# Designing a minibinder against YbeY

The target is endoribonuclease YbeY from the Sumatran orangutan, Pongo abelii, and the chain used here may be just one domain of the protein. The binder is a helical miniprotein of 64 residues.

Target sequence: MSLVIRNLQRVIPIRRAPLRSKIEIVRRILGVQKFDLGIICVDNKNIQHINRIYRDRNVPTDVLSFPFHEHLKAGEFPQPDFPDDYNLGDIFLGVEYIFHQCQENEDYNDVLTVTATHGLCHLLGFTHSTEAEWQQMFQKEKAVLDELGRRTGTRLQPLTRGLFGGS

Starting binder sequence: EDIMLLAFRAILRKAENRPGESLEEKIARLERILREAFPDLDPNSREGRKAMRAAEIHARDLFR

In silico complex, binder last:
Amino acid sequence: MSLVIRNLQRVIPIRRAPLRSKIEIVRRILGVQKFDLGIICVDNKNIQHINRIYRDRNVPTDVLSFPFHEHLKAGEFPQPDFPDDYNLGDIFLGVEYIFHQCQENEDYNDVLTVTATHGLCHLLGFTHSTEAEWQQMFQKEKAVLDELGRRTGTRLQPLTRGLFGGS
Amino acid sequence: EDIMLLAFRAILRKAENRPGESLEEKIARLERILREAFPDLDPNSREGRKAMRAAEIHARDLFR
């Protein structure tokens, strides 16, 4: 029942303790604090390589999620039969990619937190393949980030934008 | 630290232990899982050999 954050890159300075603190709050808000969670911070080269062999996309990205429980519907929590199955899976966080995508008016550590929260929602079965799924995920992310912001004194915006596909 | 090994382990962690499987059957099943998850991985490359060894190690851990 732990959150493990591994920093496996040296391109961007990362302070694991602040990130851990915020994601522990996110886990409590989501009610999944009893589940193991891994976050692995990687550079562009390595997340691009993983993305190529996992998703057939040879580009860096902000996050890749490897869920332990693959059959969850959004809004359902895993109900494991065995203690060893209290695991949400792993998030590979593209910290170099996020750094270079970060706008001047954004706090990098906040964008890291928002991106990790987005990945955690994917581990819980949220997707954005349809408009309804986009709305459901956006509503979930916003609720979590609003509450996190209230507890930490910040304003946070979801990554799930363009929920209606634009036009 | 080997980041690709962590990605292979993330996939292998999802595999159920099947108590009636022999060790050889577990190894073959986990290798198939990795090949399906990473279809462009050449099994004869250095990286592909690492993936197959990760499957074998994981299978031995499950078998114990």

The site on the target spans helices, strands and loops. It offers nonpolar and aromatic side chains, including Leu8, Ile40, Val42, Ile50, Ile53, Tyr54, Phe66, Phe68, Phe82 and Phe92, alongside polar ones such as His49, Glu70, Asp85 and Asp90.

Every structure and binding outcome here is a computed estimate, and none has been measured. Each round makes one change to the best design so far and is judged against that design.

## E16H

Glu16 lies in a binder loop. Its contacts are unknown, because the starting design has no reliable modelled position on the target. What happens when histidine replaces it?

The calculation favors the change, which is carried forward. The binder now takes up a definite position, with His16 just brushing the target's Phe82 and Asp85. Removing a negative charge near Asp85 may help, although such light contact explains little by itself.

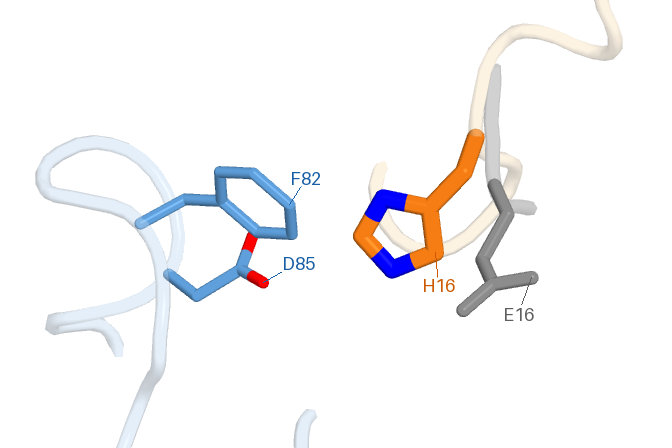
E16H beside the target's Phe82 and Asp85, with the old side chain in gray, the new one in orange and target residues in blue. These views use one predicted model apiece and draw its polar contacts as dashes; the text follows the consensus of the predictions, so the two can differ.

## E47R

Glu47, in the binder's third helix, rests against the target's His49 and hydrogen-bonds to it. Can arginine serve in its place?

The swap is predicted to destabilize the complex greatly, and Glu47 stays. The binder no longer has a dependable placement. Glutamate can accept a hydrogen bond from histidine, whereas arginine is a longer, positively charged donor, so the pairing probably fails.

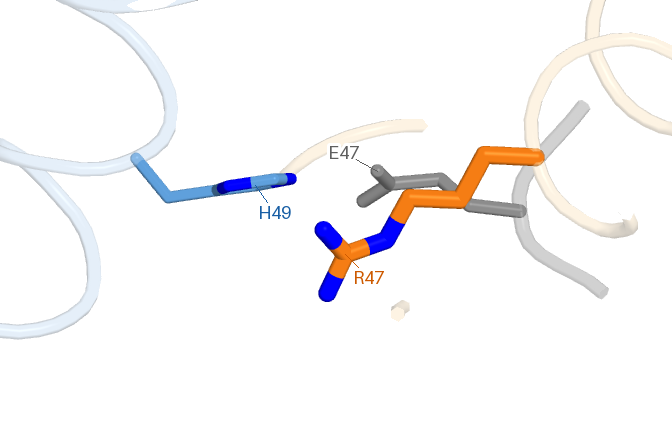
E47R with the target's His49.

## H16S

The binder's His16 only grazes the target's Phe82 and Asp85. How does a small, neutral serine compare?

Serine is strongly disfavored by the calculation, and the model cannot settle on a position for the binder. Shedding the original glutamate's charge is evidently not enough. The histidine ring itself seems to matter, perhaps because it can meet both an aromatic ring and a carboxylate.

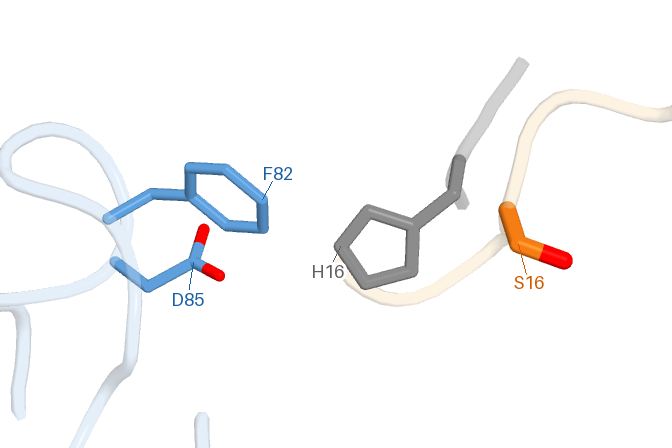
H16S near the target's Phe82 and Asp85.

## I3V

Ile3, early in the binder's first helix, sits against the target's Leu8, Val42, Asn46 and Phe92. What does trimming one carbon from it do?

Valine is predicted to stabilize the complex and joins the best design so far. It keeps all of those neighbors and adds the target's Ile50. A smaller branched side chain may let the helix seat more snugly in this mostly nonpolar patch.

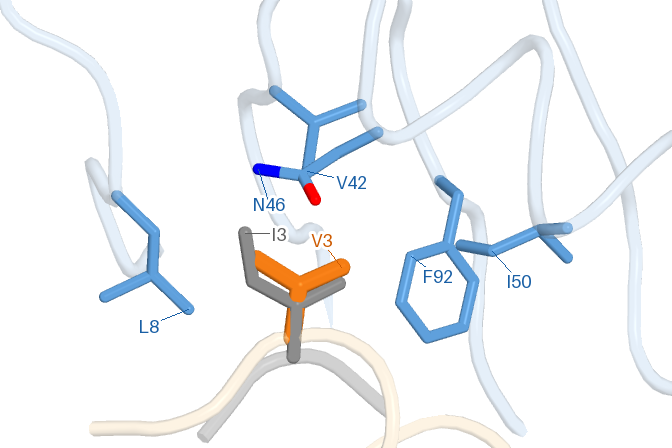
I3V among the target's Leu8, Val42, Asn46, Ile50 and Phe92.

## F8I

Phe8, in the binder's first helix, makes only glancing contact with the target's Ile53. Is isoleucine a suitable substitute?

The calculation disfavors it, so phenylalanine remains. The new side chain has no lasting contact with the target. The binder's Ala7 gains the target's Phe66, while its Met4 loses the target's Ile50. The ring may matter mainly for how it positions the helix.

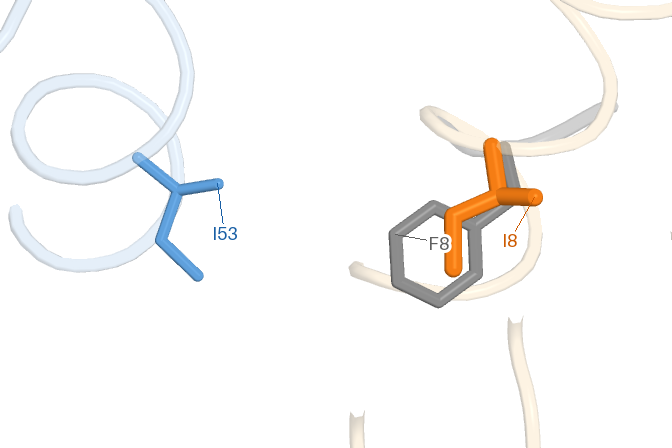
F8I beside the target's Ile53.

## F8L

Leucine is also nonpolar, and it suits helices better than isoleucine does. How does it fare in place of the binder's Phe8, at the edge of the target's Ile53?

A large loss of stability is predicted, with no trustworthy arrangement of the complex. Both aliphatic replacements fall short, which suggests that the aromatic ring supports the binder's own structure. The contacts do not show why leucine does worse.

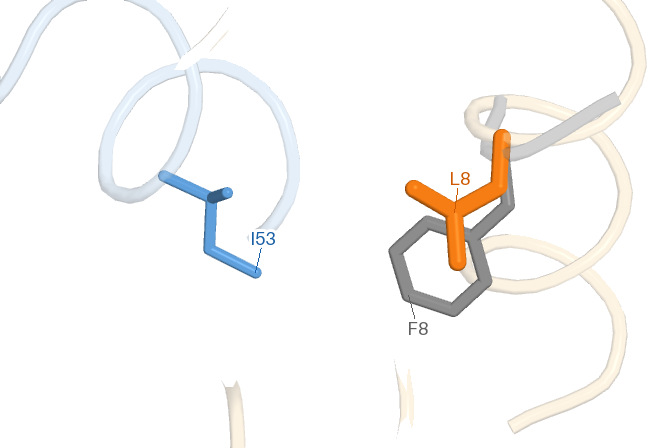
F8L beside the target's Ile53.

## L6G

The binder's Leu6 lies on Ile40 and Phe92 in the target's strands. What follows if glycine removes the side chain altogether?

This change is predicted to destabilize the complex and is dropped. The binder docks differently, with the backbone of Gly6 hydrogen-bonding to the target's Asp90. That bond apparently cannot repay the lost nonpolar contact, and glycine may also loosen the helix.

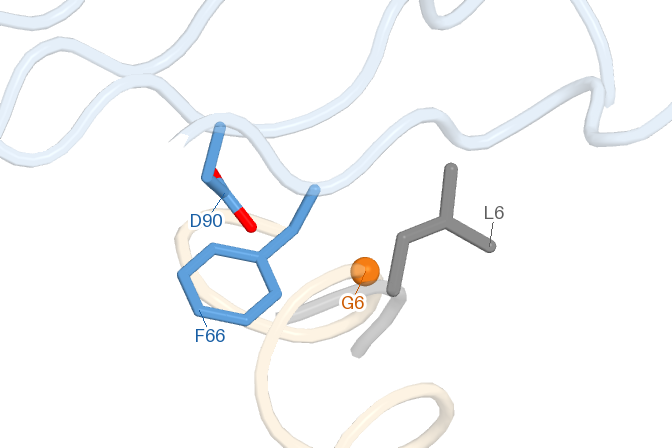
L6G with the target's Phe66 and Asp90, the old binder laid onto the new pose.

## A10H

Ala10, midway along the binder's first helix, nestles against the target's Phe66 and Asp90. What does a histidine do here?

The calculation weighs heavily against it and finds no convincing placement for the binder. Histidine could in principle bond to Asp90, but the helix probably lies so close to the target that there is no room for a ring.

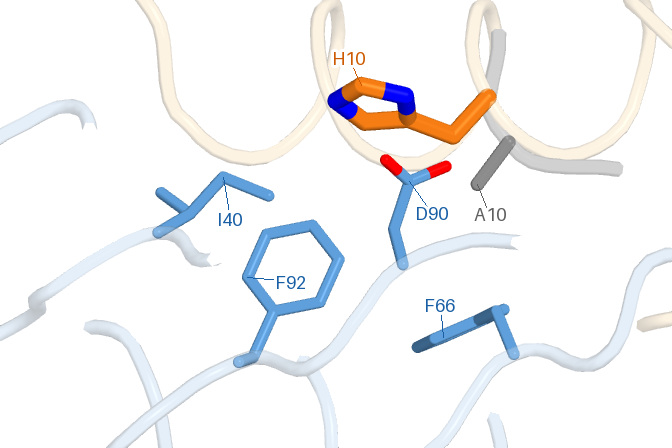
A10H among the target's Ile40, Phe66, Asp90 and Phe92.

## K14Q

The binder's Lys14 lies along Phe68 and Glu70 in a target loop and forms a salt bridge with Glu70. Can neutral glutamine do the same job?

Glutamine is predicted to be strongly destabilizing, so lysine stays. Gln14 still touches both residues, and it hydrogen-bonds to Glu70 and to the backbone of the target's Pro67. Elsewhere, the binder's Ala7 gains the target's Ile50 and its Phe38 loses the target's Phe66. Neutral hydrogen bonds seem a poor substitute for the charge pair.

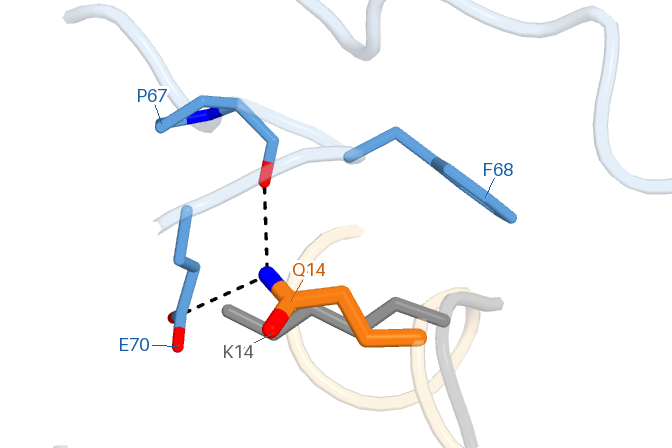
K14Q with the target's Pro67, Phe68 and Glu70.

## A37F

Ala37, in the binder's second helix, lightly touches the target's Ile53 and Tyr54. What comes of putting a large aromatic side chain there?

It is sharply disfavored by the calculation. Phe37 does press on the target's Ile50 and Ile53, but the binder shifts. Some new contacts form along the first helix, while the binder's Val3, Met4 and Ala10 lose the target's Phe92, Ile53 and Asp90, respectively. The ring probably wedges the helix out of its preferred seat.

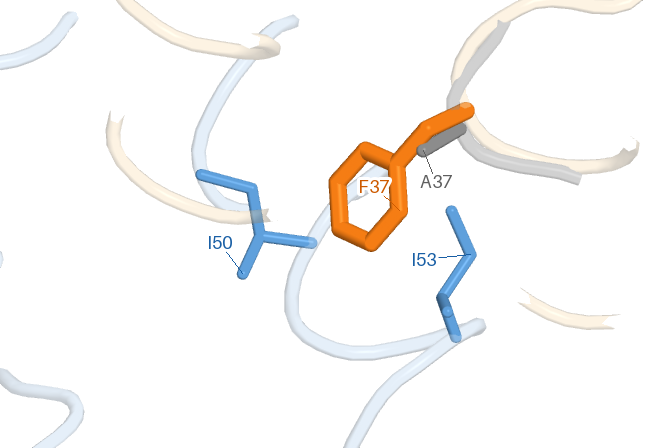
A37F with the target's Ile50 and Ile53, the old binder laid onto the new pose.

## L6V

Valine is shorter than leucine but still nonpolar. How does it do at binder position 6, where leucine covers the target's Ile40 and Phe92?

The complex is predicted to be less stable, and Leu6 is retained. Val6 touches both residues plus the target's Leu8. Farther along, the binder's His16 gains the target's Phe82, but its Arg13 loses the target's Phe68. Together with glycine, this suggests that leucine's length and its preference for helices both count.

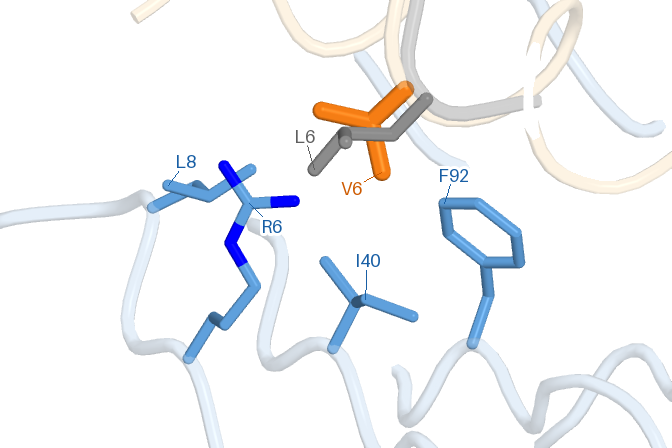
L6V among the target's Arg6, Leu8, Ile40 and Phe92.

## I11V

Ile11, in the binder's first helix, leans on the target's Phe66. Does it matter if this side chain loses a carbon?

The calculation sees essentially no difference, and the best design so far keeps isoleucine. Val11 still reaches Phe66, and the binder's Ala7 picks up the target's Ile50. Either branched side chain appears sufficient to meet the ring.

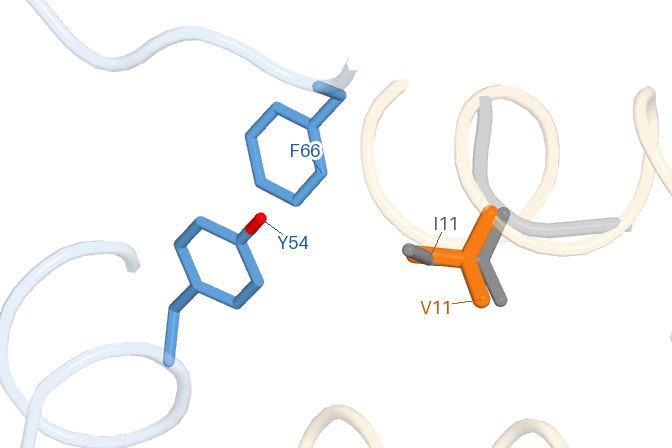
I11V near the target's Tyr54 and Phe66.

## E1Y

Glu1, at the binder's very beginning, touches the target's Leu8. What is the effect of tyrosine at this end?

The predicted effect is a large destabilization, so Glu1 remains. Tyr1 keeps Leu8 and hydrogen-bonds to the target's Arg6, while the binder's His16 gains the target's Asp85. These contacts do not explain the result. One possibility is that the negative charge was useful near Arg6 or at the start of the helix.

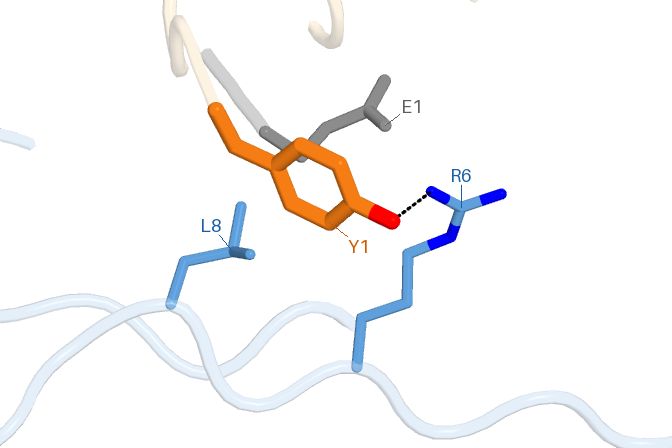
E1Y with the target's Arg6 and Leu8.

## M4A

The binder's Met4 stretches across His49, Ile50 and Ile53 on a target helix. What happens when it is cut back to alanine?

Predicted stability is about unchanged, and methionine stays. Ala4 only skims His49 and Ile50, but the binder's Ala7 gains the target's Ile50 and Phe66, and its Asp40 meets the target's Asp56. Small adjustments may compensate, so a residue with several neighbors need not be essential.

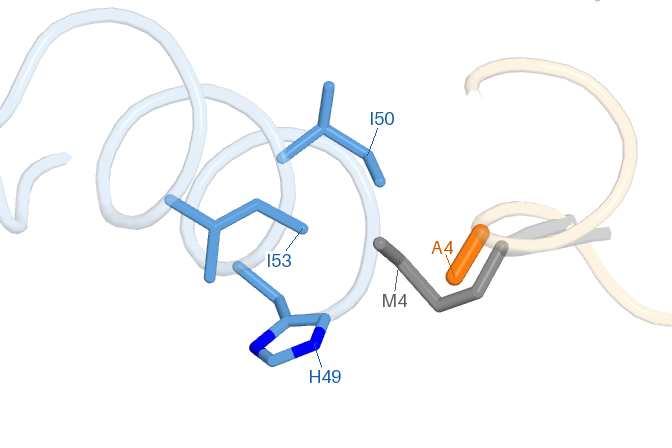
M4A with the target's His49, Ile50 and Ile53.

## F38S

Phe38, in the loop after the binder's second helix, fits against the target's Ile53, Tyr54 and Phe66. How does serine perform there?

The change is disfavored by the calculation and set aside. Ser38 reaches only Ile53. The binder's Ala7 and Ile11 gain the target's Ile50 and Tyr54, but its Leu6 comes off the target's Ile40 and Phe92. The ring likely fills this aromatic corner and helps hold the first helix in place.

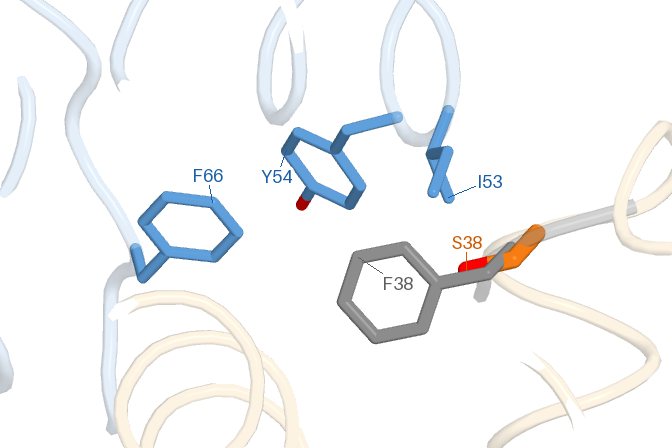
F38S with the target's Ile53, Tyr54 and Phe66.

## K14N

Asparagine offers a short, polar amide. What does it make of binder position 14, where lysine touches the target's Phe68 and pairs with its Glu70?

Asparagine is heavily disfavored by the calculation. It touches Phe68 and hydrogen-bonds to that residue's backbone, but no longer reaches Glu70. Amid other rearrangements, the binder's Met4 and Phe38 lose the target's Ile53 and Phe66. As with glutamine, the missing salt bridge is the likely cause.

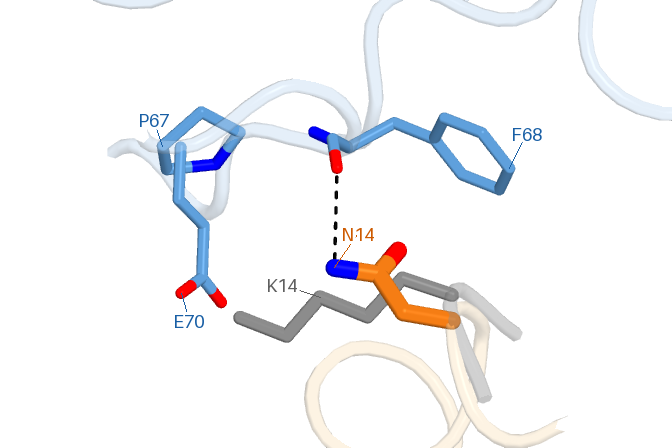
K14N with the target's Pro67, Phe68 and Glu70.

## R13E

Arg13, in the binder's first helix, rests on the target's Phe68 and forms a salt bridge with its Asp90. What does reversing the charge do?

The reversal is predicted to destabilize the complex severely, and arginine is kept. Glu13 still touches Phe68 and finds a hydrogen bond to the target's Asn87, but it puts a negative charge close to Asp90. The binder's Phe38 also loses the target's Phe66. Trading attraction for repulsion probably outweighs the new bond.

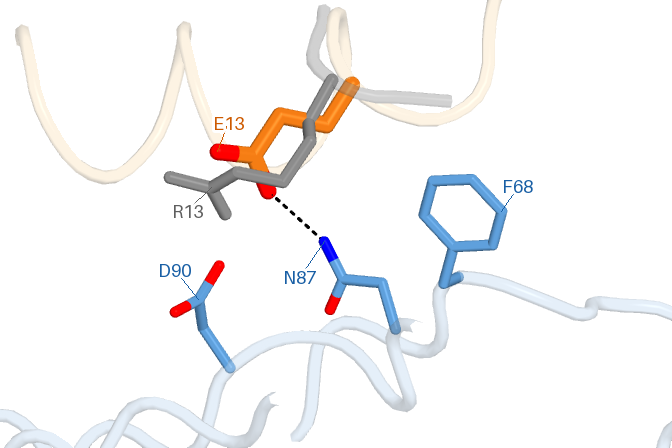
R13E with the target's Phe68, Asn87 and Asp90.

## K14R

Arginine is positive like lysine, with a broader, flat tip. How does it compare with the binder's Lys14 against the target's Phe68 and Glu70?

Arginine is favored by the calculation and is carried forward. It preserves both contacts and the salt bridge, and adds a hydrogen bond to the backbone of the target's Pro67. The binder's His16 gains the target's Phe82, though its Glu47 eases away from the target's His49. Glutamine also reached Pro67, so the advantage seems to lie in making that bond while keeping the charge.

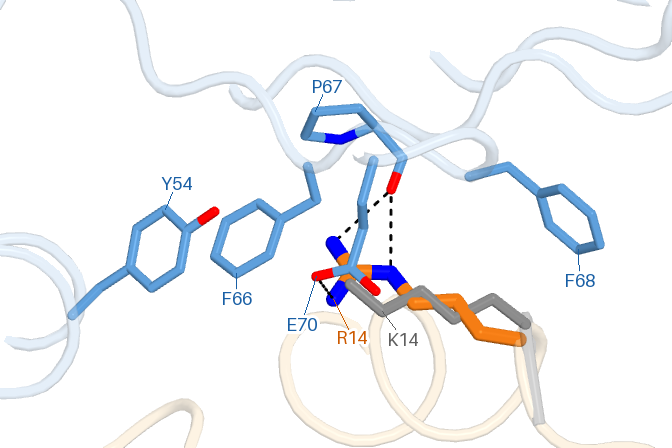
K14R with the target's Tyr54, Phe66, Pro67, Phe68 and Glu70.

## D40G

Asp40, in the same binder loop as Phe38, sits near the target's Asp56, which is also negative. What is the result of placing glycine here?

Glycine is predicted to stabilize the complex, and the change is kept. The backbone of Gly40 hydrogen-bonds to the backbone of the target's Ile53. Relief of charge repulsion may contribute, as may glycine's freedom to bend the loop toward the target.

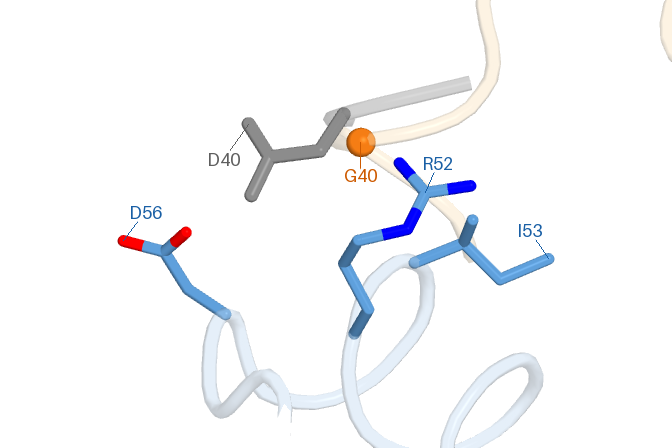
D40G near the target's Arg52, Ile53 and Asp56.

## The resulting design

The best design overall carries I3V/K14R/E16H/D40G. The calculation favors it far above the start and models its interface with confidence. In that model, the binder's His16 rests on the target's Phe82 and hydrogen-bonds to its Asp85, and the binder's Glu47 again sits against the target's His49.

Final binder sequence: EDVMLLAFRAILRRAHNRPGESLEEKIARLERILREAFPGLDPNSREGRKAMRAAEIHARDLFR

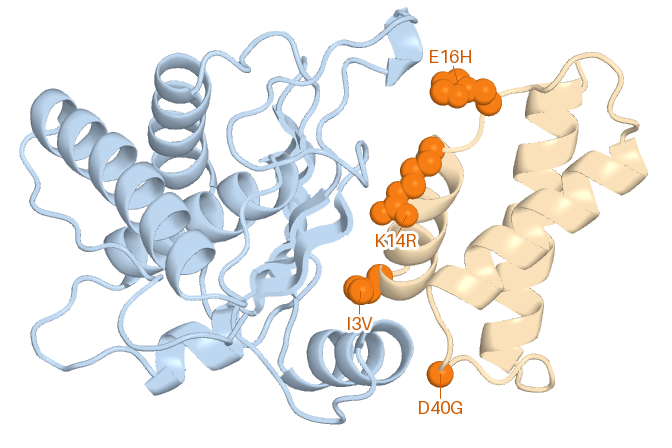
The whole final complex, with the target in pale blue, the binder in pale orange and the side chains that differ from the start as orange spheres.

## What this target wants from a binder

The predictions favor a helix with a closely fitted nonpolar face. On the binder, that means valine at position 3 by the target's Val42 and Ile50, leucine at 6 over the target's Ile40 and Phe92, and a small alanine at 10. Binder positions 4 and 11 tolerate smaller side chains. Phenylalanine is preferred at 38, against the target's Ile53, Tyr54 and Phe66, and also at 8, despite little direct contact.

Around that face, the predictions favor positive charges at binder positions 13 and 14, ideally arginines, paired with the target's Asp90 and Glu70. They also favor binder histidine at 16 by the target's Phe82 and Asp85, glutamate at 47 by the target's His49, and glycine at 40, where the backbones meet.

They disfavor rings at binder positions 1, 10 and 37, neutral amides at 14, and negative charges close to the target's Asp56 or Asp90. In these models, an extra hydrogen bond or nonpolar contact does not make up for a lost salt bridge or a displaced helix.